# Fitting a nanobody to a Roseivirga monooxygenase-family protein

How can a binder cover greasy side chains without stranding the charged groups beside them? That is the problem posed by this antibiotic biosynthesis monooxygenase family protein from Roseivirga. Its helices mix methionine and isoleucine with acids and lysines, while neighboring strands offer rings and backbone groups that can accept or donate hydrogen bonds.

Target sequence, possibly a single domain: MSKEHIKEIVIYRIKPQRSKDFMEKGLPELRQIAKGFTGMVSHTTHQCVGQPELFIDVVEWESLHYAEEAAKQMDAKMKAGEAPNMIDTYEKTEFFNHFKIIH

Starting nanobody: DVQLVESGGGLVQAGGSLGLSCAASGTIWFFSIMGWYRQAPGKQREMVATSRYTGGPEYADSAKGRFTISRDNAKNTVYLQMNSLKPEDTAVYYCNYKSLFGPSGNGEYWGQGTQVTVSS

The two are predicted to dock like this:
């Protein structure tokens, strides 16, 4: 068990009645960009049971540095318009933080 | 961290126009909201207009048709053009930045405010 690894939790909402468009078009864009990030150990995406527009991404990183660099790269790609369907369907982030593994 | 500096406030006659600007410094994320709030003496601070990094602006009912928010992302600056001003628009106008993304959780920042006074 690595104590240097970081869990990233992102809880976010998709615009009303747009979750299908997000899952079919936006999410593939997001995940394809994420595949290019250095230091990613795993990345899972989950839809809330009972709230179809609420999602959680769980990412494990080899270090906080990689997680922080990935956030900057993702931000730059969003600004460059590289995930148009993700941007079109995204409502807001409810929570975003990084956690150490303490056992 | 984000720092916000407002400018453009002042005294104007009813029916006149005034432009406000707010320059942001620091890390400005794509998933963010910038906007203008105002507070008149003895009243609660209220939203006037907000803008996402991209996408359509949102306005309070009292501002619709008279005020226009615009955002220059290259300069990290948001503007509020206020036309057809009324005495009830008299308030301190505050710039706001809210990050919807980033490793530190949500971040909300306020400017120091700029006084707008509309005489009848």
């Amino acid at each position: 068990m690595s104590k240097e690894h970081i869990k990233e939790i992102v809880i976010y909402r998709i615009k009303p009645q747009r979750s299908k468009d997000f899952m079919e078009k936006g999410l593939p864009e997001l995940r394809q960009i994420a595949k290019g990030f250095t230091g990613m150990v795993s990345h899972t995406t989950h839809q809330c049971v009972g709230q179809p527009e609420l999602f959680i991404d769980v990412v494990e990183w080899e270090s906080l540095h990689y997680a922080e660099e990935a956030a900057k790269q993702m931000d730059a790609k969003m600004k460059a318009g590289e995930a148009p369907n993700m941007i079109d369907t995204y409502e807001k982030t409810e929570f975003f933080n990084h956690f150490k593994i303490i056992h | 961290d984000v720092q916000l500096v407002e400018s453009g406030g002042g005294l104007v006659q009813a029916g006149g126009s005034l432009g406000l600007s707010c320059a942001a410094s620091g890390t400005i994320w794509f998933f963010s909201i910038m906007g203008w709030y105002r507070q008149a003496p003895g009243k609660q601070r209220e939203m006037v207009a907000t803008s996402r990094y991209t996408g359509g602006p949102e306005y309070a009912d009292s501002a619709k048709g008279r005020f226009t928010i615009s955002r220059d992302n290259a300069k990290n600056t948001v503007y509020l053009q206020m036309n057809s001003l009324k005495p009830e628009d008299t308030a301190v106008y505050y710039c706001n930045y809210k990050s919807l993304f980033g490793p530190s959780g949500n971040g909300e920042y306020w400017g120091q405010g700029t006084q707008v006074t509309v005489s009848s």

All structures and effects on binding here come from calculation, with no experiment behind them.

Numbering runs sequentially along each chain, without an antibody scheme. Edits always belong to the binder, and each mutant is compared with the template, the best design so far. Initially, the binder's CDR1 loop lies against the target's helical surface, CDR2 reaches target Lys79 and Glu91, and CDR3 meets target Ala71, Phe96 and His98.

## S99A and N106R

Problem: What follows from S99A and N106R in CDR3?

Solution: Predicted binding is essentially unchanged, and the template stays. Neither position has a lasting target contact before or after, so the lost hydroxyl and added charge probably have little to act on.

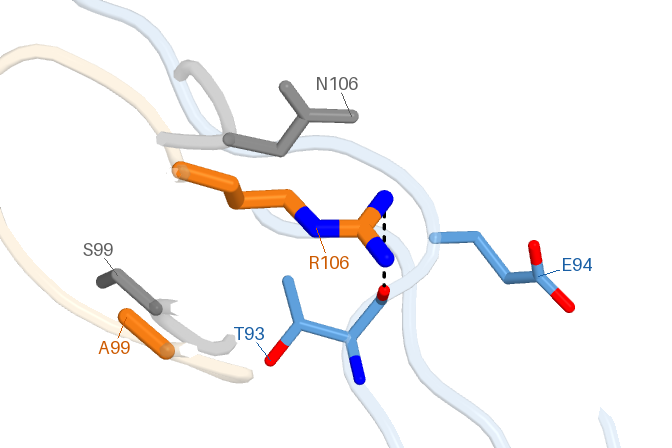
S99A and N106R near target Thr93 and Glu94, with old side chains gray, new ones orange and target residues blue. Each close-up shows one of several predicted models, with close polar atoms joined by dashes; the description keeps to bonds found in a majority of the models.

## I28P and F30Y

Problem: How does CDR1 respond to I28P with F30Y?

Solution: The pair is expected to hurt badly, and the mutant cannot be placed reliably. In the template, binder Ile28 hydrogen-bonds through its backbone to target Lys79, while binder Phe30 nestles against target Met78, Lys79 and Ile87. Proline restricts the backbone and tyrosine adds a hydroxyl; either might disturb this fit.

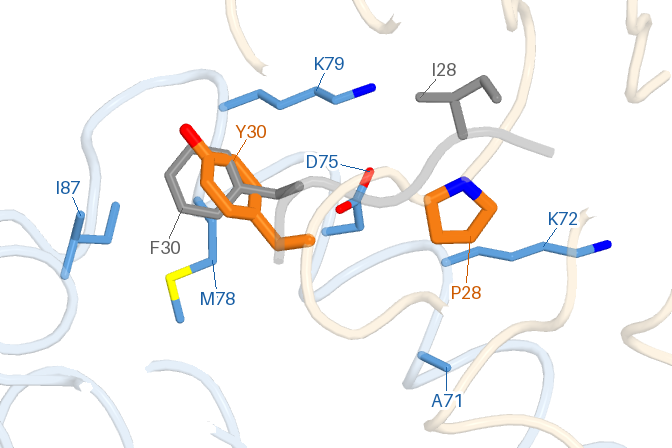
I28P and F30Y with target Asp75, Met78, Lys79 and Ile87.

## F30N, F31W, Y53E and L100T

Problem: What happens when F30N, F31W, Y53E and L100T alter all three loops?

Solution: The calculation strongly disfavors the mutant, whose position is uncertain. The edits replace the rings covering target Met78 and Ile87 (binder Phe30), Met86 and Tyr90 (binder Phe31), and Lys79 (binder Tyr53). Binder Leu100 only grazes target Thr93. Disrupted nonpolar contact is a plausible cause, though no edit can be singled out.

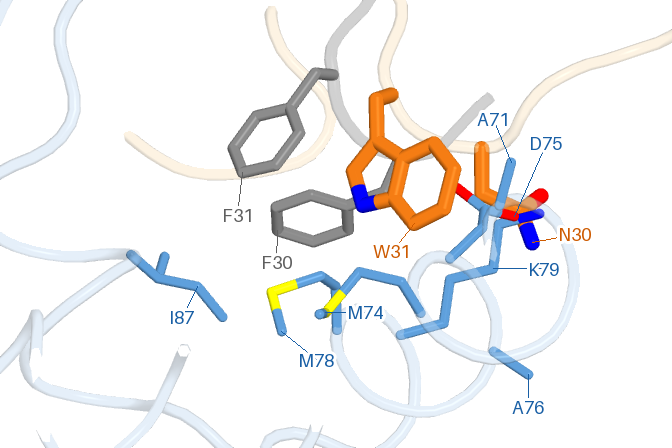
F30N and F31W near target Met78, Lys79 and Ile87, with the mutant laid onto the template's pose.

## F30K, R52Y, F101M and G105W

Problem: How does a mutant carrying F30K, R52Y, F101M and G105W fare?

Solution: It is predicted to diminish binding sharply, with no dependable binding geometry. Lysine brings charge to the greasy site of binder Phe30. Also replaced are binder Arg52, which hydrogen-bonds to the backbone of target Glu91, and binder Phe101, which rests on target Ala71 and Phe96. Position 105 has no stable contact to lose.

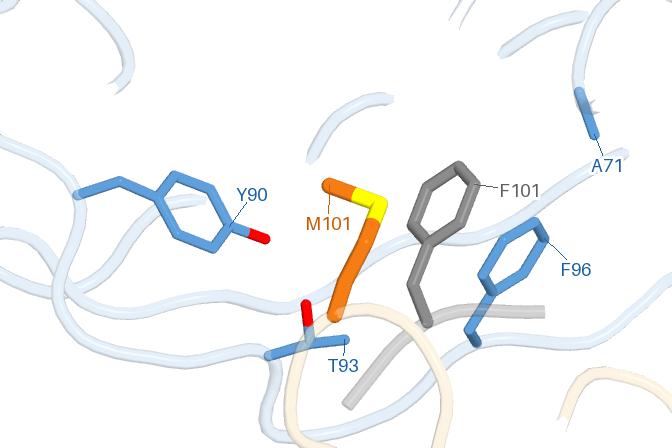
F101M with target Ala71, Tyr90, Thr93 and Phe96.

## F101I and G102H

Problem: What do F101I and G102H do to CDR3?

Solution: The calculation is indifferent, so neither is kept. Binder Ile101 merely brushes target Thr93 and Phe96, giving up the ring's contact with Ala71, and binder His102 finds no regular partner. A ring at 101 therefore seems dispensable.

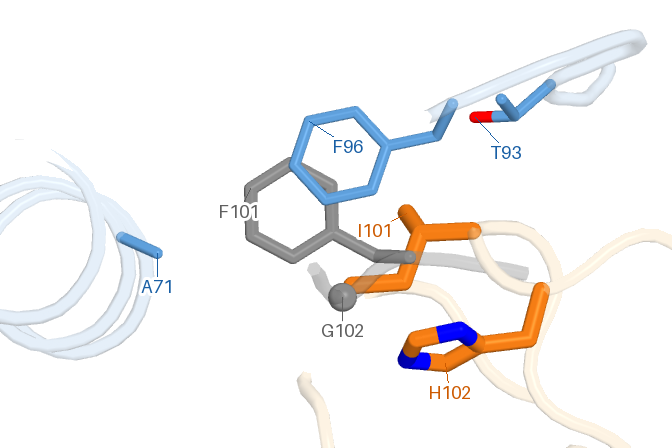
F101I and G102H with target Ala71, Thr93 and Phe96.

## F30M, F101M, G102I and P103A

Problem: What comes of combining F30M, F101M, G102I and P103A?

Solution: A steep loss of binding is predicted, and the mutant's placement is unresolved. Methionine is nonpolar but lacks the flat face that binder Phe30 presents to target Met78 and Ile87. The CDR3 edits also replace residues touching target Ala71, Phe96 and His98, so either loop could be responsible.

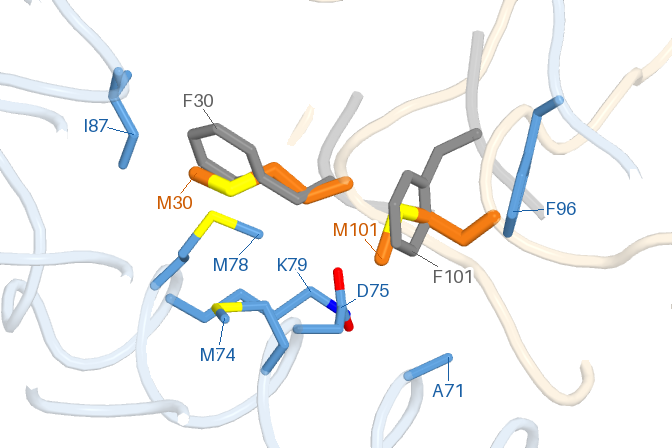
F30M and F101M with target Ala71, Met78, Ile87 and Phe96.

## Y53W, F101L, G102S and P103D

Problem: What is the effect of Y53W alongside F101L, G102S and P103D?

Solution: The set is expected to hurt greatly and yields no trustworthy complex. Binder Tyr53, Phe101 and Pro103 normally lean on target Lys79, Phe96 and His98, respectively. Swapping rigid proline for aspartate may loosen CDR3 and bring acid near target Glu68, but this is conjecture.

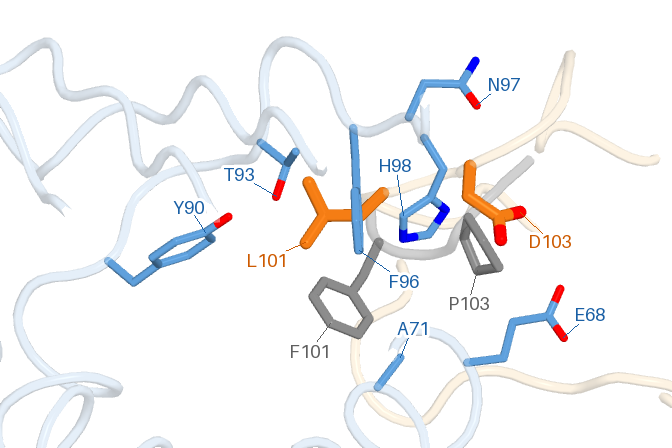
F101L and P103D near target Glu68, Phe96 and His98, with the mutant laid onto the template's pose.

## Y53W and G102Y

Problem: What results from the larger side chains of Y53W and G102Y?

Solution: Predicted binding hardly moves, and the template stands. The binder shifts: its Trp53 leaves target Lys79 for Tyr90 and Glu91 and hydrogen-bonds to the Ile87 backbone. Binder Tyr102 lies against target Phe96, and binder Leu100 pairs backbones with target Thr93. The new contacts apparently only compensate for the old arrangement.

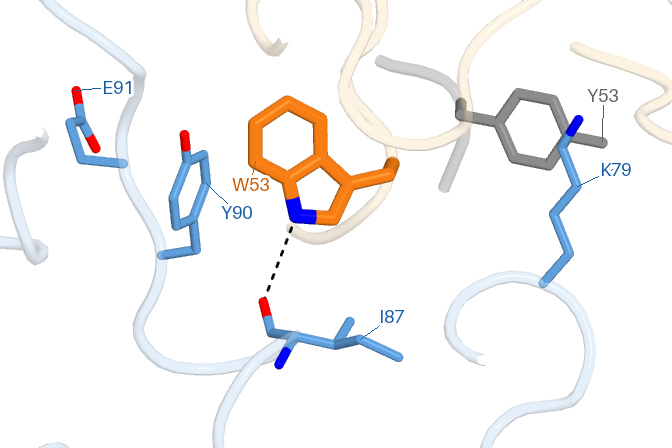
Y53W with target Lys79, Ile87, Tyr90 and Glu91.

## F30S and F101Y

Problem: How do the hydroxyl-bearing replacements F30S and F101Y fare?

Solution: They are disfavored by the calculation, which leaves the mutant's orientation in doubt. Serine is too small to cover target Met78 and Ile87 as binder Phe30 does, and tyrosine adds polarity beside target Ala71 and Phe96. Either could contribute.

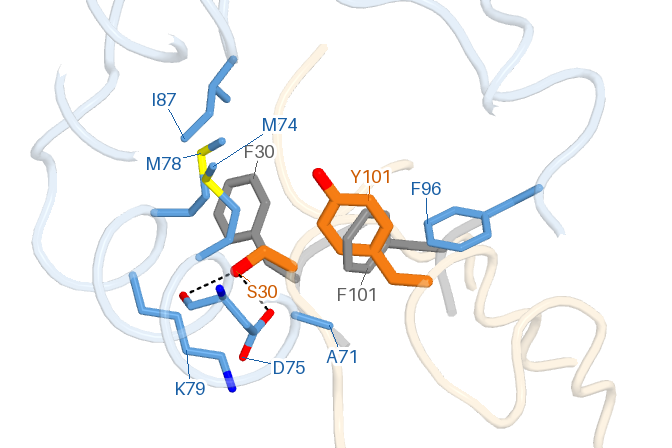
F30S and F101Y with target Ala71, Met78, Ile87 and Phe96.

## F30W and P103L

Problem: What happens with F30W in CDR1 and P103L in CDR3?

Solution: Together they are predicted to diminish binding severely, and no convincing placement emerges. Tryptophan may be too bulky for the space among target Met78, Lys79 and Ile87, while leucine removes the proline resting on target His98. Keeping both positions nonpolar is not enough.

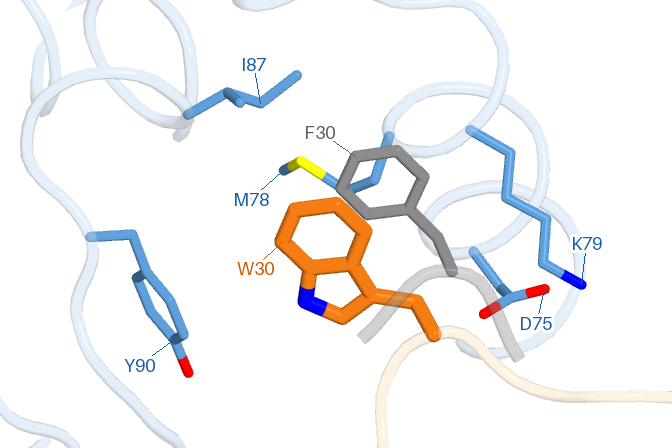
F30W with target Asp75, Met78, Lys79 and Ile87.

## R52E, T54V, G56S and P103S

Problem: What follows from R52E, T54V and G56S in CDR2, plus P103S?

Solution: The mutant is predicted to boost binding and becomes the template. Binder Arg52 reached the backbone of target Glu91; Glu52 instead lies along target Lys92 and hydrogen-bonds to Thr93, including its backbone. Previously unengaged binder positions join in, Val54 against target Ile87 and Tyr90, and Ser56 pairing backbones with target Glu91.

Binder Glu58 gains a salt bridge to target Lys92, perhaps eased by removal of the positive arginine. Binder Ser103 only skims target His98, and binder Phe31 loses target Tyr90. A better fit to the strand probably outweighs these losses, though the edits share the credit.

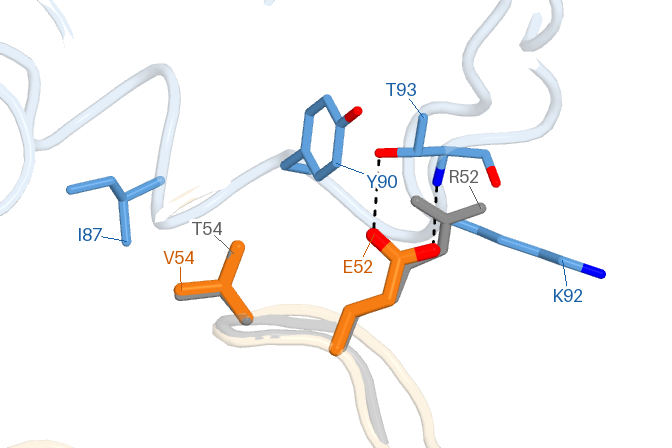
R52E and T54V with target Ile87, Tyr90, Lys92 and Thr93, with the old binder laid onto the new pose.

## F101M and G102I

Problem: How does this template respond to F101M and G102I?

Solution: The pair is expected to help and is carried forward. Binder Met101 trades the ring's contact with target Phe96 for Met74 and Asp75, retaining Ala71; its flexible chain may follow the helix better. Binder Ile102 meets target Glu68, where glycine offered nothing. Binder Phe31 settles against target Met78, Met86 and Tyr90, while binder Tyr53 loosens from target Lys79.

The earlier loss with this pair thus probably reflects F30M, P103A or the older template.

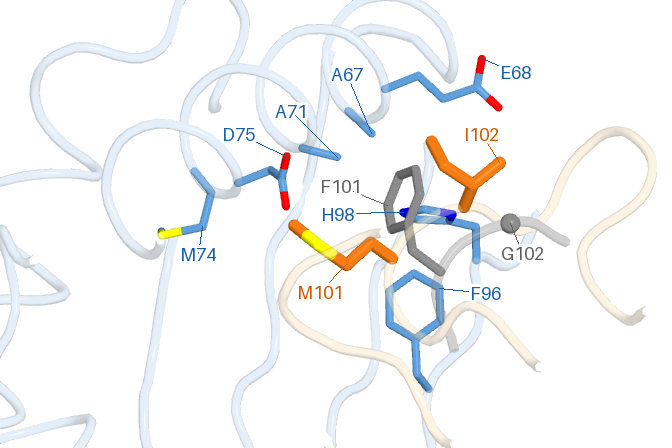
F101M and G102I with target Glu68, Ala71, Met74, Asp75 and Phe96.

## E52Q, S56G, E58D and S103A

Problem: What do the modest substitutions E52Q, S56G, E58D and S103A achieve?

Solution: No appreciable change is predicted, so none is adopted. Binder Gln52 still hydrogen-bonds to the backbone of target Thr93, Gly56 bonds backbone to backbone with target Glu91, and Asp58 preserves the salt bridge to target Lys92. Binder Ala103 exchanges target His98, a hydrogen-bond partner for serine, for contact with Asn97. The retained strand contacts seem sufficient.

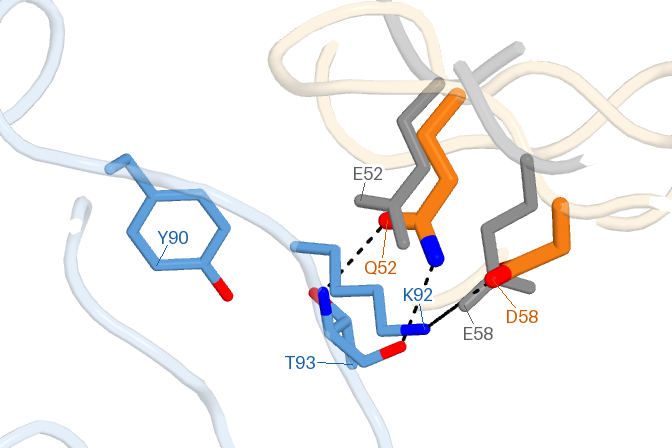
E52Q and E58D with target Tyr90, Lys92 and Thr93.

## F31N and G55F

Problem: What happens when F31N removes a ring and G55F adds one?

Solution: The calculation heavily disfavors the exchange. Binder Asn31 hydrogen-bonds to target Thr93 but abandons Met78, Met86 and Tyr90. Binder Phe55 finds no lasting partner, and neighboring Val54 and Ser56 lose their contact with target Tyr90 and hydrogen bond to Glu91, respectively. Both exposed nonpolar surface and a disturbed CDR2 may matter.

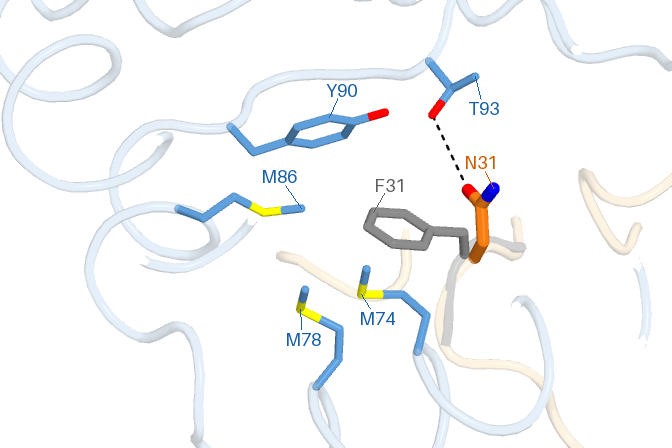
F31N with target Met78, Met86, Tyr90 and Thr93.

## F30Q and M101F

Problem: How does F30Q fare with the reversion M101F?

Solution: This mutant is expected to hurt binding substantially. Binder Gln30 keeps its backbone bond to target Asp75 and adds one to the Lys79 backbone, but loses Ile87. Binder Phe101 leaves target Ala71, Met74 and Asp75 for Val10 and Phe96. New hydrogen bonding apparently cannot replace the nonpolar fit.

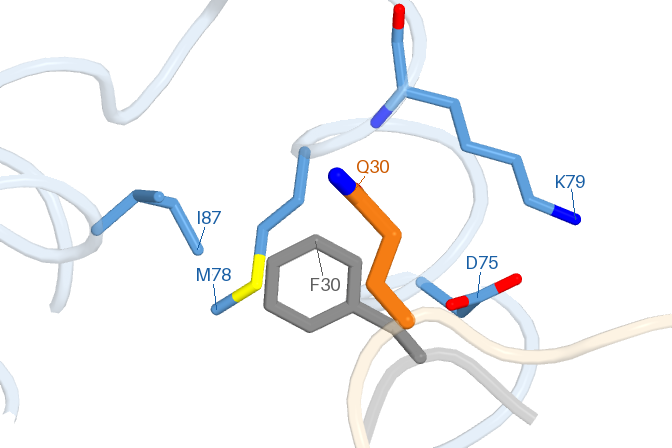
F30Q with target Asp75, Met78, Lys79 and Ile87.

## E52H, L100P, S103A and S104T

Problem: What is the effect of E52H, L100P, S103A and S104T?

Solution: They are predicted to diminish binding. Binder His52 loses glutamate's hydrogen bonds to target Thr93, and binder Pro100 gives up leucine's contact with that residue. Binder Ala103 and Thr104 lose the serines' hydrogen bonds to target His98 and Glu68, respectively. Since S103A appeared in a neutral mutant, the other edits are likelier causes.

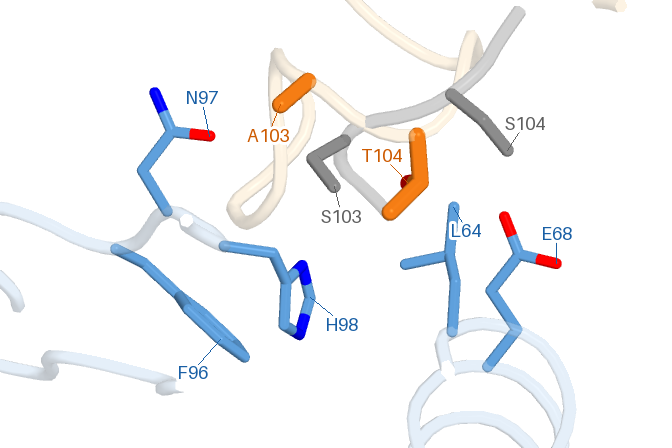
S103A and S104T with target Glu68, Asn97 and His98.

## F30Y and F31L

Problem: What comes of changing adjacent CDR1 rings with F30Y and F31L?

Solution: The pair is strongly disfavored by the calculation. The binder repositions, its Tyr30 leaving target Lys79 and Ile87 for Ala71 and Met74. Binder Leu31 moves to target Phe96, away from Met78, Met86 and Tyr90, and binder Ile28 loses its backbone bond to target Lys79. The phenylalanines' exact shapes may hold the loop in place.

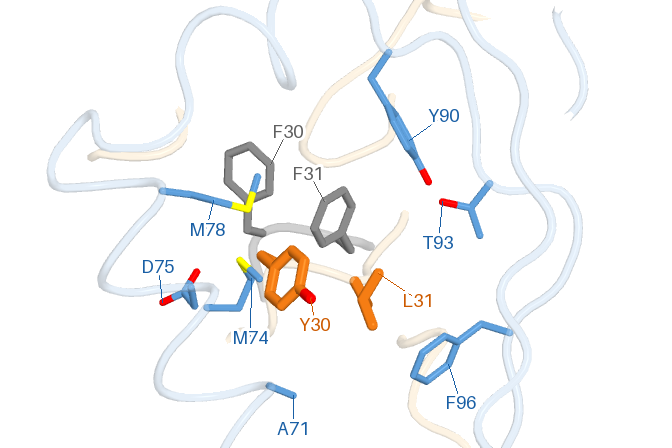
F30Y and F31L with target Ala71, Met74, Met78, Tyr90 and Phe96.

## E52Q and Y53R

Problem: How do E52Q and Y53R, which make CDR2 more positive, fare?

Solution: The calculation favors this mutant, making it the template. Binder Gln52 keeps glutamate's contact with target Lys92 and its bond to the Thr93 backbone, though it loses the other hydrogen bonding to Thr93. Binder Arg53 has no persistent partner, where tyrosine only grazed target Lys79. These contacts do not explain the gain.

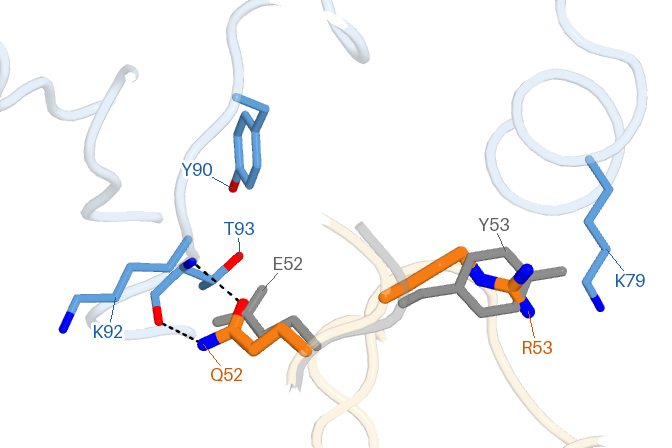
E52Q and Y53R with target Lys79, Tyr90, Lys92 and Thr93.

## Q52T and L100A

Problem: What follows from shortening side chains with Q52T and L100A?

Solution: The edits are expected to hurt and are dropped. Binder Thr52 seems too short to reach the backbone of target Thr93, although binder Ala100 still touches that residue. Binder Val54 gains a backbone bond to target Lys15, but binder Ser56 loses its bond to target Glu91, and binder Ile102 and Ser104 release target Glu68.

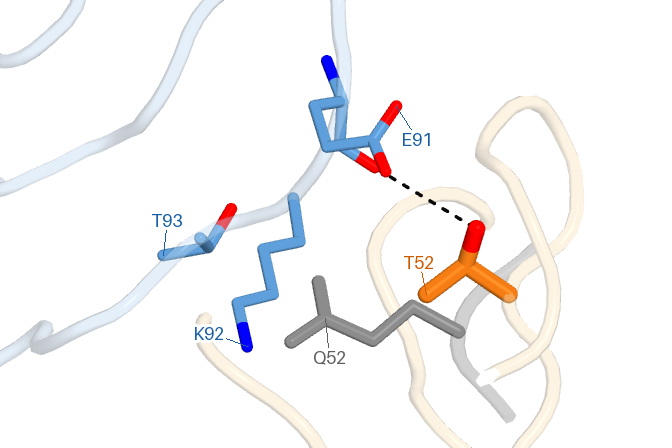
Q52T with target Glu91, Lys92 and Thr93.

## What this target wants from a binder

The best design carries R52Q, Y53R, T54V, G56S, F101M, G102I and P103S. It is predicted to bind far better than the start, with a confidently modelled interface.

Final nanobody: DVQLVESGGGLVQAGGSLGLSCAASGTIWFFSIMGWYRQAPGKQREMVATSQRVGSPEYADSAKGRFTISRDNAKNTVYLQMNSLKPEDTAVYYCNYKSLMISSGNGEYWGQGTQVTVSS

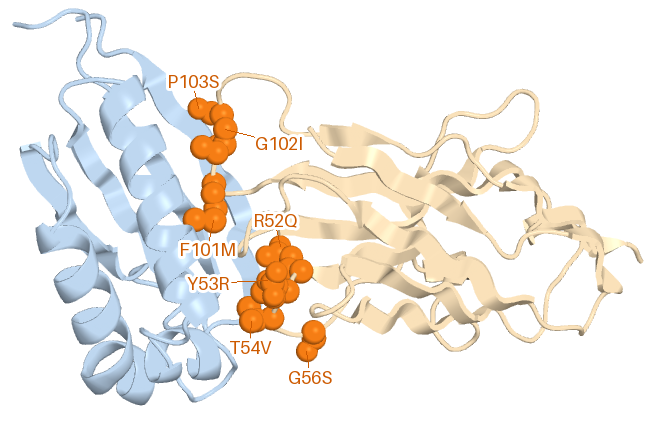
The final complex, with the target pale blue, the binder pale orange and side chains differing from the start as orange spheres.

In CDR1, the predictions favor phenylalanines at 30 and 31 covering target Met78, Met86, Ile87 and Tyr90. Binder Trp29 and backbone bonds from positions 28 and 30 complete the grip on the helical surface. Every mutant replacing either phenylalanine is disfavored, although each carries other edits too.

In CDR2, they favor a long polar side chain at 52, glutamine or glutamate, reaching the backbone of target Thr93. Alongside it sit valine at 54 against target Tyr90, a small residue at 56 bonding to target Glu91, and an acid at 58 facing target Lys92. The role of binder Arg53 remains unexplained.

In CDR3, they favor methionine at 101 against target Ala71, Met74 and Asp75, paired with isoleucine at 102 beside Glu68. Binder Leu100 touches target Thr93, and serines at 103 and 104 hydrogen-bond to target His98 and Glu68.

The predictions argue against making the CDR1 rings polar or changing their size, against short or ring-shaped side chains at 52, and against trading a close nonpolar fit for an isolated hydrogen bond.